The target is a bacterial putative integron gene cassette protein: MTKLTTRDSNGHDVRIGDSIRVLSLDMDAFDFLQENERNDIESMIDEVFEVEDTYKSGTAKITKSLNRGRGRSETHTITLLPMQFQLVQSTLAGV

The starting binder is an antibody Fv: VH: QVQLEQSGAEVKKPGSSVKVSCKASGPTSDRYVDSWVRQAPGQGLEWMGRILPIADSTNYAQKFQGRVTFTADKSTATSYMELRSLKSEDTAVYYCARRDALSPTQPYDVWGLGTTVTVSS VL: DIVMTQSPLSLPVIPGEPASISCRSSQSLVNSKGNTFLDWYLQKPGQSPQLLIYLASNRFSGVPDRFSGSGSGTDFTLTISRVEAEDVGVYYCLQTLQSPSLTFGGGTKLEIK

Predicted complex (target, then binder):
Amino acid sequence: MTKLTTRDSNGHDVRIGDSIRVLSLDMDAFDFLQENERNDIESMIDEVFEVEDTYKSGTAKITKSLNRGRGRSETHTITLLPMQFQLVQSTLAGV
Amino acid sequence: QVQLEQSGAEVKKPGSSVKVSCKASGPTSDRYVDSWVRQAPGQGLEWMGRILPIADSTNYAQKFQGRVTFTADKSTATSYMELRSLKSEDTAVYYCARRDALSPTQPYDVWGLGTTVTVSS
Amino acid sequence: DIVMTQSPLSLPVIPGEPASISCRSSQSLVNSKGNTFLDWYLQKPGQSPQLLIYLASNRFSGVPDRFSGSGSGTDFTLTISRVEAEDVGVYYCLQTLQSPSLTFGGGTKLEIK
């Protein structure tokens, strides 16, 4: 069974394992978070992430890991709508 | 007033998984944060992570990275916590706690009654 | 992570007398807007935690006025002016400044002599 694909802002197929760039986030959804957490999420814009999962809604799941020093880390996982990301590198590029 | 109803007690074997539900009743909103907090017998409170359903955004405590998954079903106002690869030290009461998402100053003021998970060999 | 240290671990009291519970954080809990992100909870025997005090000194709705919170920066106190039998349980402080990472203190068990 083929895993579900989604599409990026340009209509290109995107699947699990592909690299995508975050183009935008709805920061209004995060207005109630502490300043540091909002800043961490906003820092994902323009960064490239590996797609962890895709959904029938057309969204793609990504995670950012943040090093908090002394081996401590935090992770932020979000889902993105097609208009919020752009394919950078497909796992199919070598085929 | 929102109330949080948690699923019932579970007895599990080591190496298995458990999925605890937390269903909100009362005024519905998708602007909230749910945290999961556990308490081993005779021990203090331990934060496991949180979920922000409106953005499908999760954050896990480092201790639980790779073993825990939070999900939410906004249509039923239910959050879920799944803990995998259970060990005897995972025996605890698992609480869901909710804060209103109106501002960063809102506290965790609504707590579920807890779900007892017992992991025995 | 911010470390939260509570004292004492156990606090036996006589009903009608005052009680004080201390919580210390490894760093300031004040954000850039001047809010102090320290909450106090009570867990009565067999119950889930219940909120008492938020933002260091704000009494939550329905909490008796014999409970008060005070403190600055890293050093916080929950005071019960006149302990009643229903106040028994374990008291926890919680920092919420370093969201999403939350840290509870180790707890203080209040018990009747």

Numbering runs sequentially along each chain, without an antibody scheme. Binder residues are marked heavy or light, and all others belong to the target. Every structure and effect here comes from a computed prediction of the interface, with nothing measured.

The site has two parts. One is a stretch of helix and loop from target Asp28 to Glu37. Here Phe30 lies against heavy Leu52 and heavy Ala55, while Phe32 is surrounded by heavy Val33, heavy Leu52, heavy Ala101 and heavy Pro104. Target Gln34 faces the light chain, and Glu37 forms a salt bridge with heavy Arg50. The other part is a strand from target Arg72 to Thr79, along which CDR-H2 and the adjoining framework make hydrogen bonds. Each mutant is built on, and compared with, the best design so far, the incumbent.

The first mutant is heavy Ser57→Arg + heavy Asn59→Glu, and its predicted effect is a large drop in target engagement. The original CDR-H2 residues hydrogen-bond to the backbone of target Thr77 and Thr75, respectively. Long, charged side chains may be hard to fit so close to a strand, but the mutant cannot be placed reliably on the target, and neither swap can be blamed alone. The starting design stays.

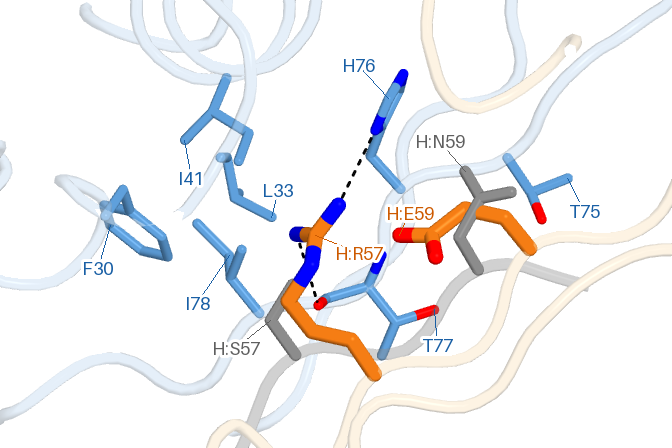
Heavy Ser57→Arg + heavy Asn59→Glu, with old side chains gray, new ones orange and target residues, including Phe30, Thr75, His76 and Thr77, blue. Each close-up shows one of several predicted models, with close polar atoms joined by dashes; only those that persist from model to model count as bonds in the text.

With heavy Ser103→Gly in place, predicted binding is weaker than the incumbent's. This CDR-H3 serine only grazes target Phe32, and the mutant's position on the target is uncertain, so the contacts offer no explanation. Glycine allows more backbone freedom and may loosen the loop.

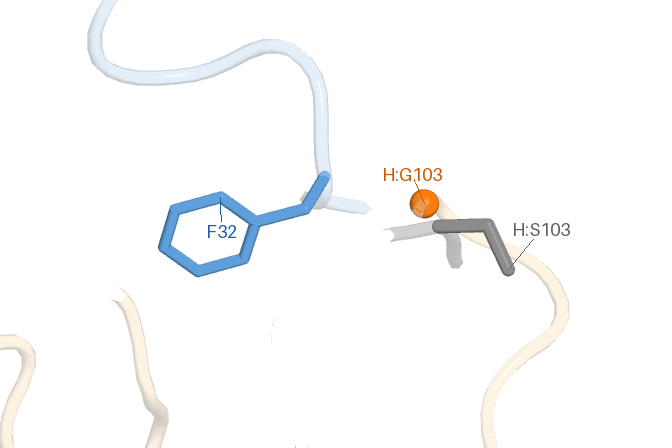
Heavy Ser103→Gly beside target Phe32.

If the binder takes heavy Asp56→Leu + heavy Pro104→Ser, the complex is expected to form less readily. The CDR-H2 aspartate rests against target Thr79, and the CDR-H3 proline lies across Phe32, Leu33 and Gln34. Serine gives up both the ring's nonpolar surface and its restraint on the backbone, but no dependable structure emerges, and this mutant cannot separate the two swaps.

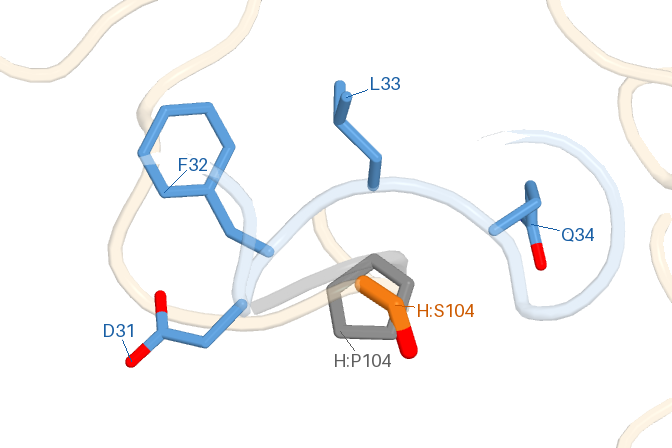
Heavy Pro104→Ser with target Asp31, Phe32, Leu33 and Gln34.

Heavy Asn59→His leaves predicted engagement comparable to the incumbent's. Histidine keeps the hydrogen bond to the backbone of target Thr75 and adds a contact with Glu74. The position seems to accept another polar side chain that can bond to the strand, but the extra contact brings no evident benefit, and asparagine stays.

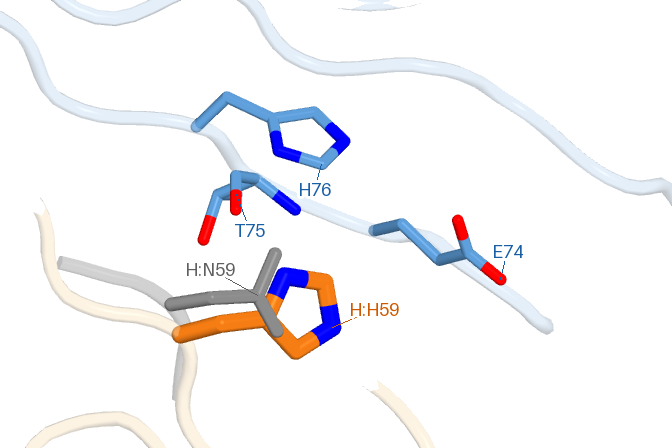
Heavy Asn59→His alongside target Glu74, Thr75 and His76.

With heavy Thr58→Ser + heavy Pro104→Glu, modelled binding is stronger, and this mutant becomes the incumbent. The serine keeps threonine's backbone pairing with target Thr77. The glutamate still touches Gln34, and now makes a backbone-to-backbone hydrogen bond with Phe32 and a salt bridge with Arg38. Unlike proline, it has an amide hydrogen to donate and a charge to offer.

Along the strand, heavy Ser57 gains a hydrogen bond to target His76, while heavy Asn59 bonds to Glu74 and leans on His76. Both regions change together, so the credit belongs to the pair.

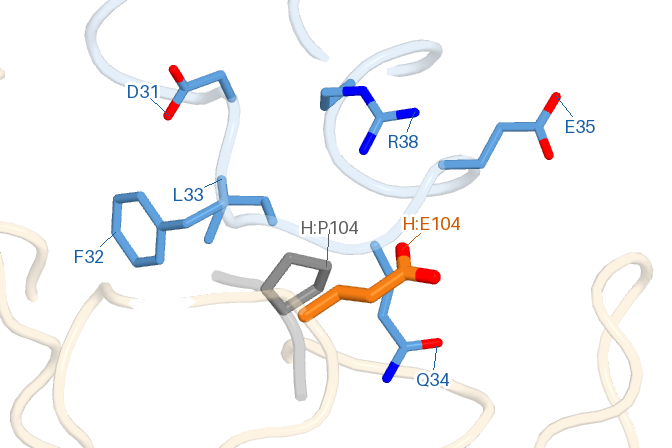
Heavy Pro104→Glu among target residues including Phe32, Gln34 and Arg38.

If light Ser99→Pro is added, the complex is predicted to form less readily. This CDR-L3 serine hydrogen-bonds to target Glu37 and, through its backbone, to Asn36. Proline remains against Gln34 and Glu37 but makes neither bond, having no hydroxyl or amide hydrogen, which plausibly explains the loss. Bonds along the strand also rearrange, with heavy Tyr60 losing its backbone pairing with target Thr75. The serine is retained.

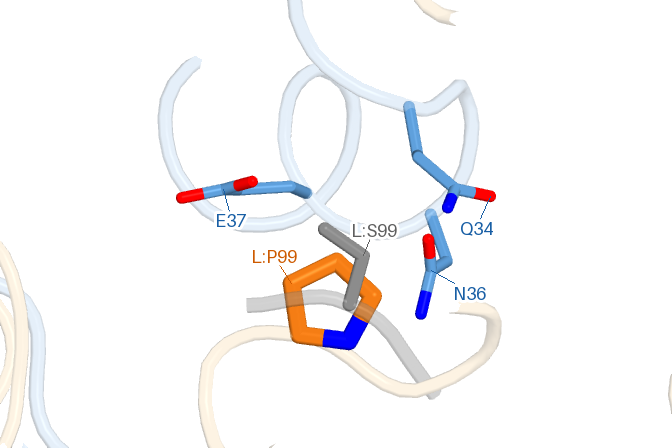
Light Ser99→Pro facing target Gln34, Asn36 and Glu37.

Heavy Asp56→Leu, now on its own, improves predicted engagement and is carried forward. Aspartate touches target Thr79 and hydrogen-bonds to it, whereas leucine keeps the contact and pairs with it backbone to backbone. Leucine favors extended conformations more than aspartate does, so it may help continue the pairing along the strand.

Among other shifts, heavy Leu52 reaches target Leu33, the backbone of light Leu97 bonds to Gln34, and heavy Asn59 trades its bond to Glu74 for one to the Thr75 backbone. The earlier loss with this leucine may therefore have come from the accompanying heavy Pro104→Ser, though the background differs too.

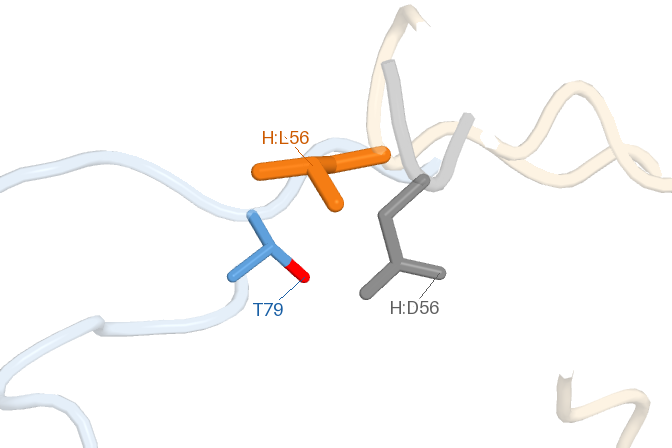
Heavy Asp56→Leu next to target Thr79.

With heavy Arg99→Gly, computed binding is far weaker than the incumbent's. The CDR-H3 arginine lies against target Phe32, while glycine makes no lasting contact, and the bond from light Leu97 to target Gln34 also disappears. Arginine's long chain and flat guanidinium suit an aromatic neighbor. Removing them probably leaves a gap beside the ring and may also unsettle the loop.

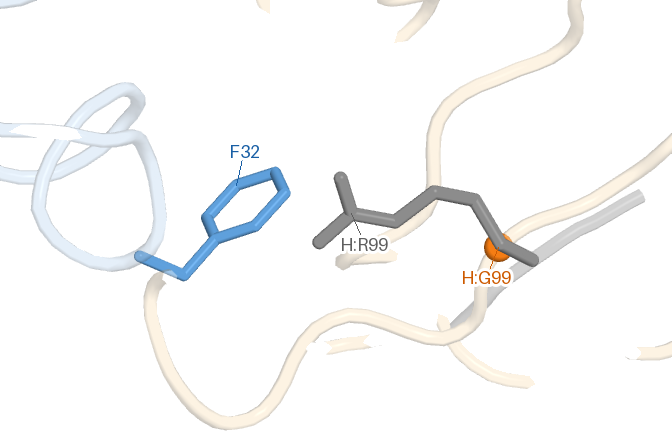
Heavy Arg99→Gly with target Phe32.

If the binder takes heavy Ser57→Tyr, the complex is predicted to form far more readily, giving a new incumbent. Serine touches target Phe30 and bonds to the Thr77 backbone. Tyrosine gives up that bond but settles among Phe30, Ile41, His76 and Ile78, and hydrogen-bonds to His76. The likely gain is that its ring fills a largely hydrophobic space between the target's helices and its strand, which serine is too small to span. Elsewhere, heavy Arg31 regains a bond to the backbone of target Asp28, while light Thr96 loses its bond to Gln34.

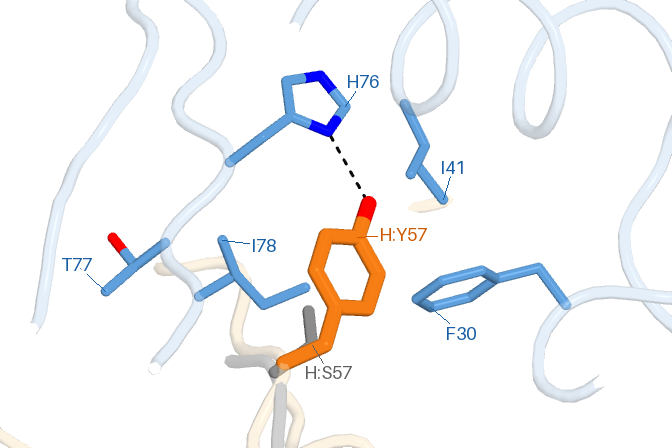
Heavy Ser57→Tyr among target Phe30, Ile41, His76, Thr77 and Ile78.

Light Phe37→Tyr has little predicted effect on engagement. Either ring, projecting from CDR-L1, rests against target Gln34, and the added hydroxyl finds no bonding partner on the target. Phenylalanine stays.

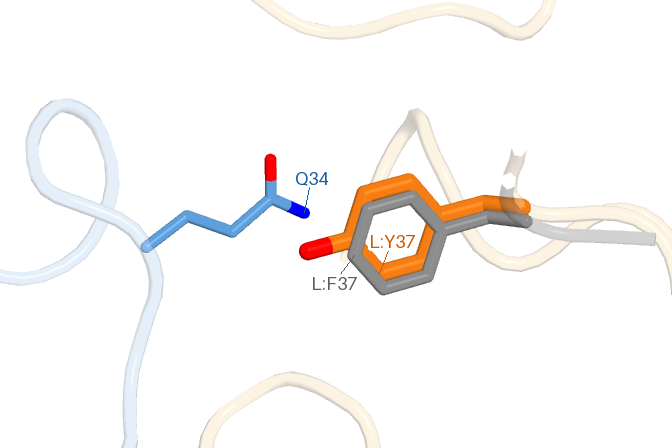
Light Phe37→Tyr beside target Gln34.

With heavy Ser103→Asn, predicted binding is about the same, and the incumbent stands. Asparagine brushes target Phe32 as lightly as serine does, and a hydrogen bond from light Asn31 to target Gln34 goes at no apparent cost. Set beside the glycine result, this suggests that the position matters more for loop conformation than for direct contact.

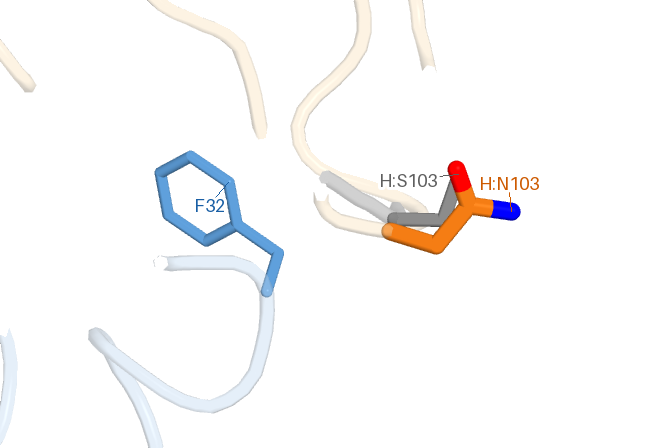
Heavy Ser103→Asn near target Phe32.

If heavy Glu104→Pro restores the original residue, the complex is expected to form about as readily. Proline sits against target Phe32 but lacks glutamate's backbone bond to it and its contact with Gln34. The salt bridge to Arg38 is already absent from this incumbent. Glutamate is kept, though it seems dispensable here. Because CDR-H2 has changed in the meantime, this does not settle which half of the earlier double swap helped.

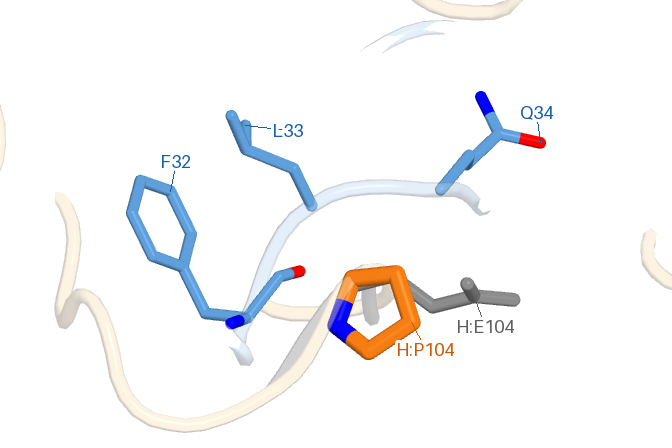
Heavy Glu104→Pro with target Phe32, Leu33 and Gln34.

Heavy Tyr57→Phe reduces predicted engagement relative to the incumbent. The ring still meets target Phe30, Ile41, His76 and Ile78, but the hydrogen bond to His76 is gone, as is the one from light Asn31 to Gln34. Since the swap removes only the hydroxyl, that group's bond to the histidine probably adds something beyond the packing.

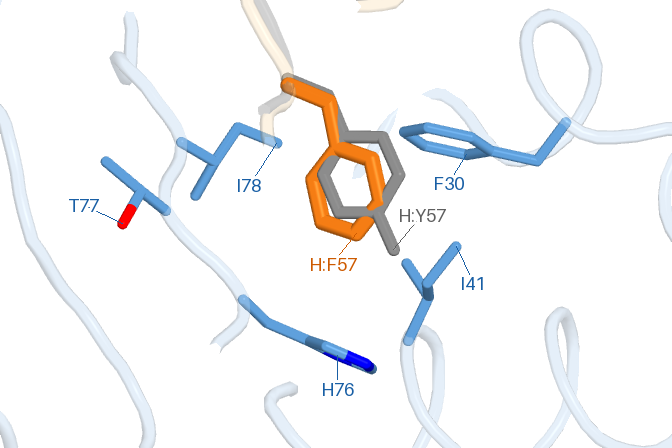
Heavy Tyr57→Phe amid target Phe30, Ile41, His76 and Ile78.

With heavy Ala101→Met in CDR-H3, modelled binding is weaker. Both side chains touch target Phe32, but the neighbors shift: heavy Arg99 loses its contact with that ring, heavy Arg31 picks one up, and heavy Leu52 reaches Leu33. Light Asn31 and light Leu97 also lose their bonds to target Gln34. Methionine seems to crowd a space that alanine already fits.

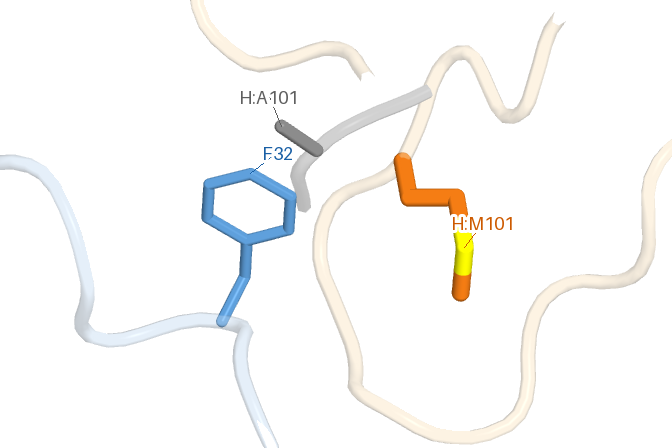
Heavy Ala101→Met next to target Phe32.

If the binder undergoes heavy Tyr57→Trp, the complex is predicted to form less readily. Tryptophan keeps tyrosine's partners, still hydrogen-bonds to target His76, and even reaches Phe32. However, heavy Glu104 loses its hold on target Phe32 and Gln34, and light Asp1 loses its salt bridge with Arg72. The larger ring may fit only by shifting how the antibody sits, so that added local contact comes at a cost elsewhere.

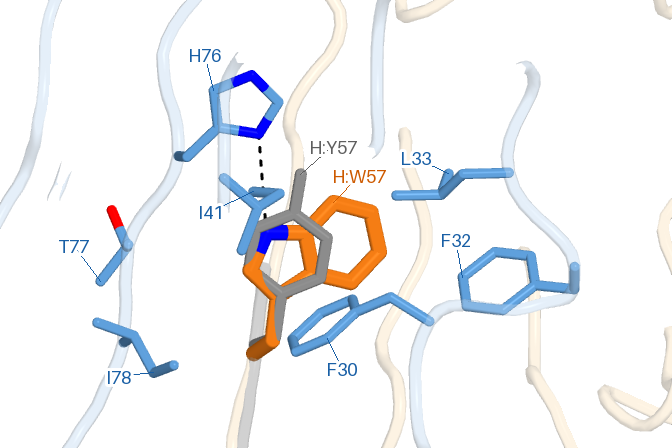
Heavy Tyr57→Trp with target residues including Phe30, Phe32, Ile41, His76 and Ile78.

Heavy Tyr57→Asn sharply reduces predicted engagement. Asparagine touches target Phe30 and Ile78 and bonds to the Thr77 backbone, as serine did, but no longer reaches Ile41 or His76. Heavy Arg31 also loses its bond to target Asp28, and the light-chain bonds around Gln34 reshuffle. The loss exceeds that with either alternative aromatic, suggesting that the ring supplies much of tyrosine's advantage.

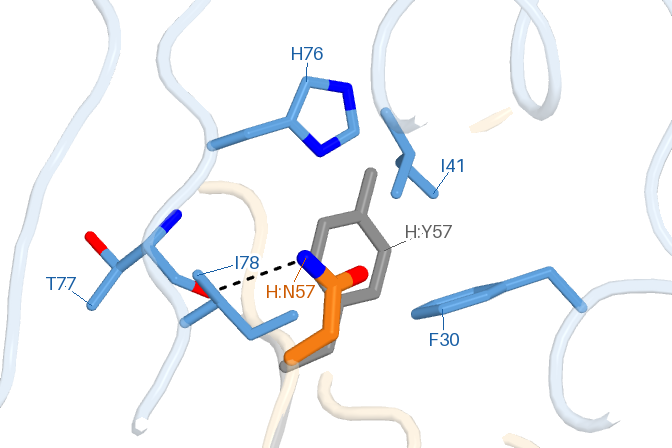
Heavy Tyr57→Asn near target Phe30, Ile41, His76, Thr77 and Ile78.

With light Leu97→Ile in CDR-L3, computed binding is about the same as the incumbent's. Both residues bond to target Gln34 through their backbone, which probably explains why side-chain branching matters little. Light Pro100 regains contact with target Glu37 to no clear advantage, and leucine stays.

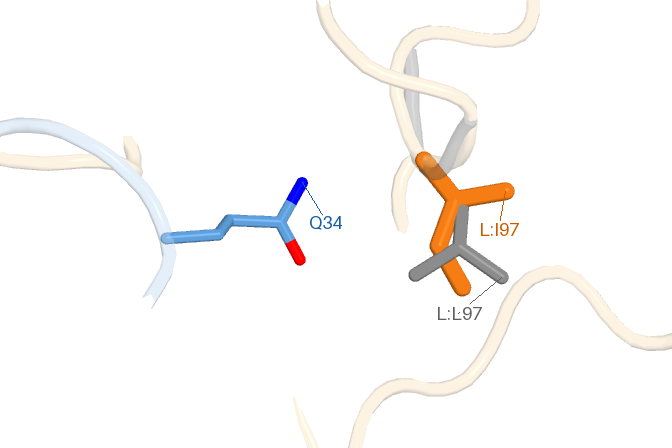
Light Leu97→Ile beside target Gln34.

If the binder takes heavy Arg31→Lys in CDR-H1, the complex is expected to form about as readily. Lysine preserves the bond to the backbone of target Asp28, adds contacts with Ala29 and Phe32, and forms a salt bridge with Asp31. The contacts do not explain the unchanged outcome, although a salt bridge often does little more than repay the cost of stripping water from its charges. Arginine is retained.

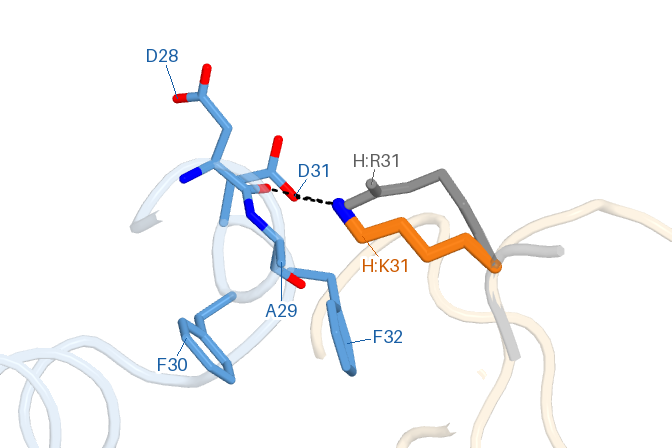
Heavy Arg31→Lys with target Asp28, Ala29, Phe30, Asp31 and Phe32.

The best design overall carries heavy Asp56→Leu + heavy Ser57→Tyr + heavy Thr58→Ser + heavy Pro104→Glu, with the light chain unchanged. It is predicted to bind far better than the starting design, and its interface is modelled with confidence.

Its sequence is: VH: QVQLEQSGAEVKKPGSSVKVSCKASGPTSDRYVDSWVRQAPGQGLEWMGRILPIALYSNYAQKFQGRVTFTADKSTATSYMELRSLKSEDTAVYYCARRDALSETQPYDVWGLGTTVTVSS VL: DIVMTQSPLSLPVIPGEPASISCRSSQSLVNSKGNTFLDWYLQKPGQSPQLLIYLASNRFSGVPDRFSGSGSGTDFTLTISRVEAEDVGVYYCLQTLQSPSLTFGGGTKLEIK

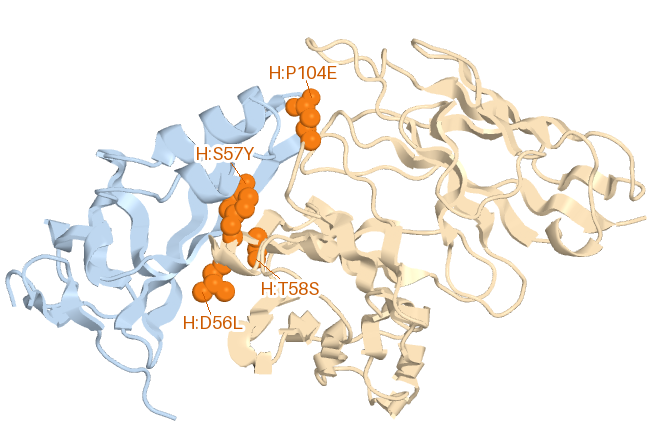
The whole final complex, with the target pale blue, the binder pale orange and the side chains that differ from the start as orange spheres.

The predictions favor a binder whose CDR-H2 follows the target strand and sets an aromatic ring among Phe30, Ile41, His76 and Ile78. Tyrosine at heavy 57 does this best, apparently by combining a ring of suitable size with a hydrogen bond to His76. Phenylalanine and tryptophan fall short, and small polar residues fall much further. On either side, heavy Leu56 and heavy Ser58 pair with the backbone of target Thr79 and Thr77, though only the leucine shows a benefit in isolation. Heavy 59 accepts asparagine or histidine, while heavy Arg57 combined with heavy Glu59 is strongly disfavored.

Around target Phe32, the predictions favor the long arginine at heavy 99 and the small alanine at heavy 101, and argue against glycine at heavy 99 or heavy 103. At light 99 they prefer serine, which can hydrogen-bond to target Glu37, over proline. There is more latitude at heavy 31, light 37 and light 97, where conservative swaps change little, and in the final background heavy 104 takes either glutamate or proline.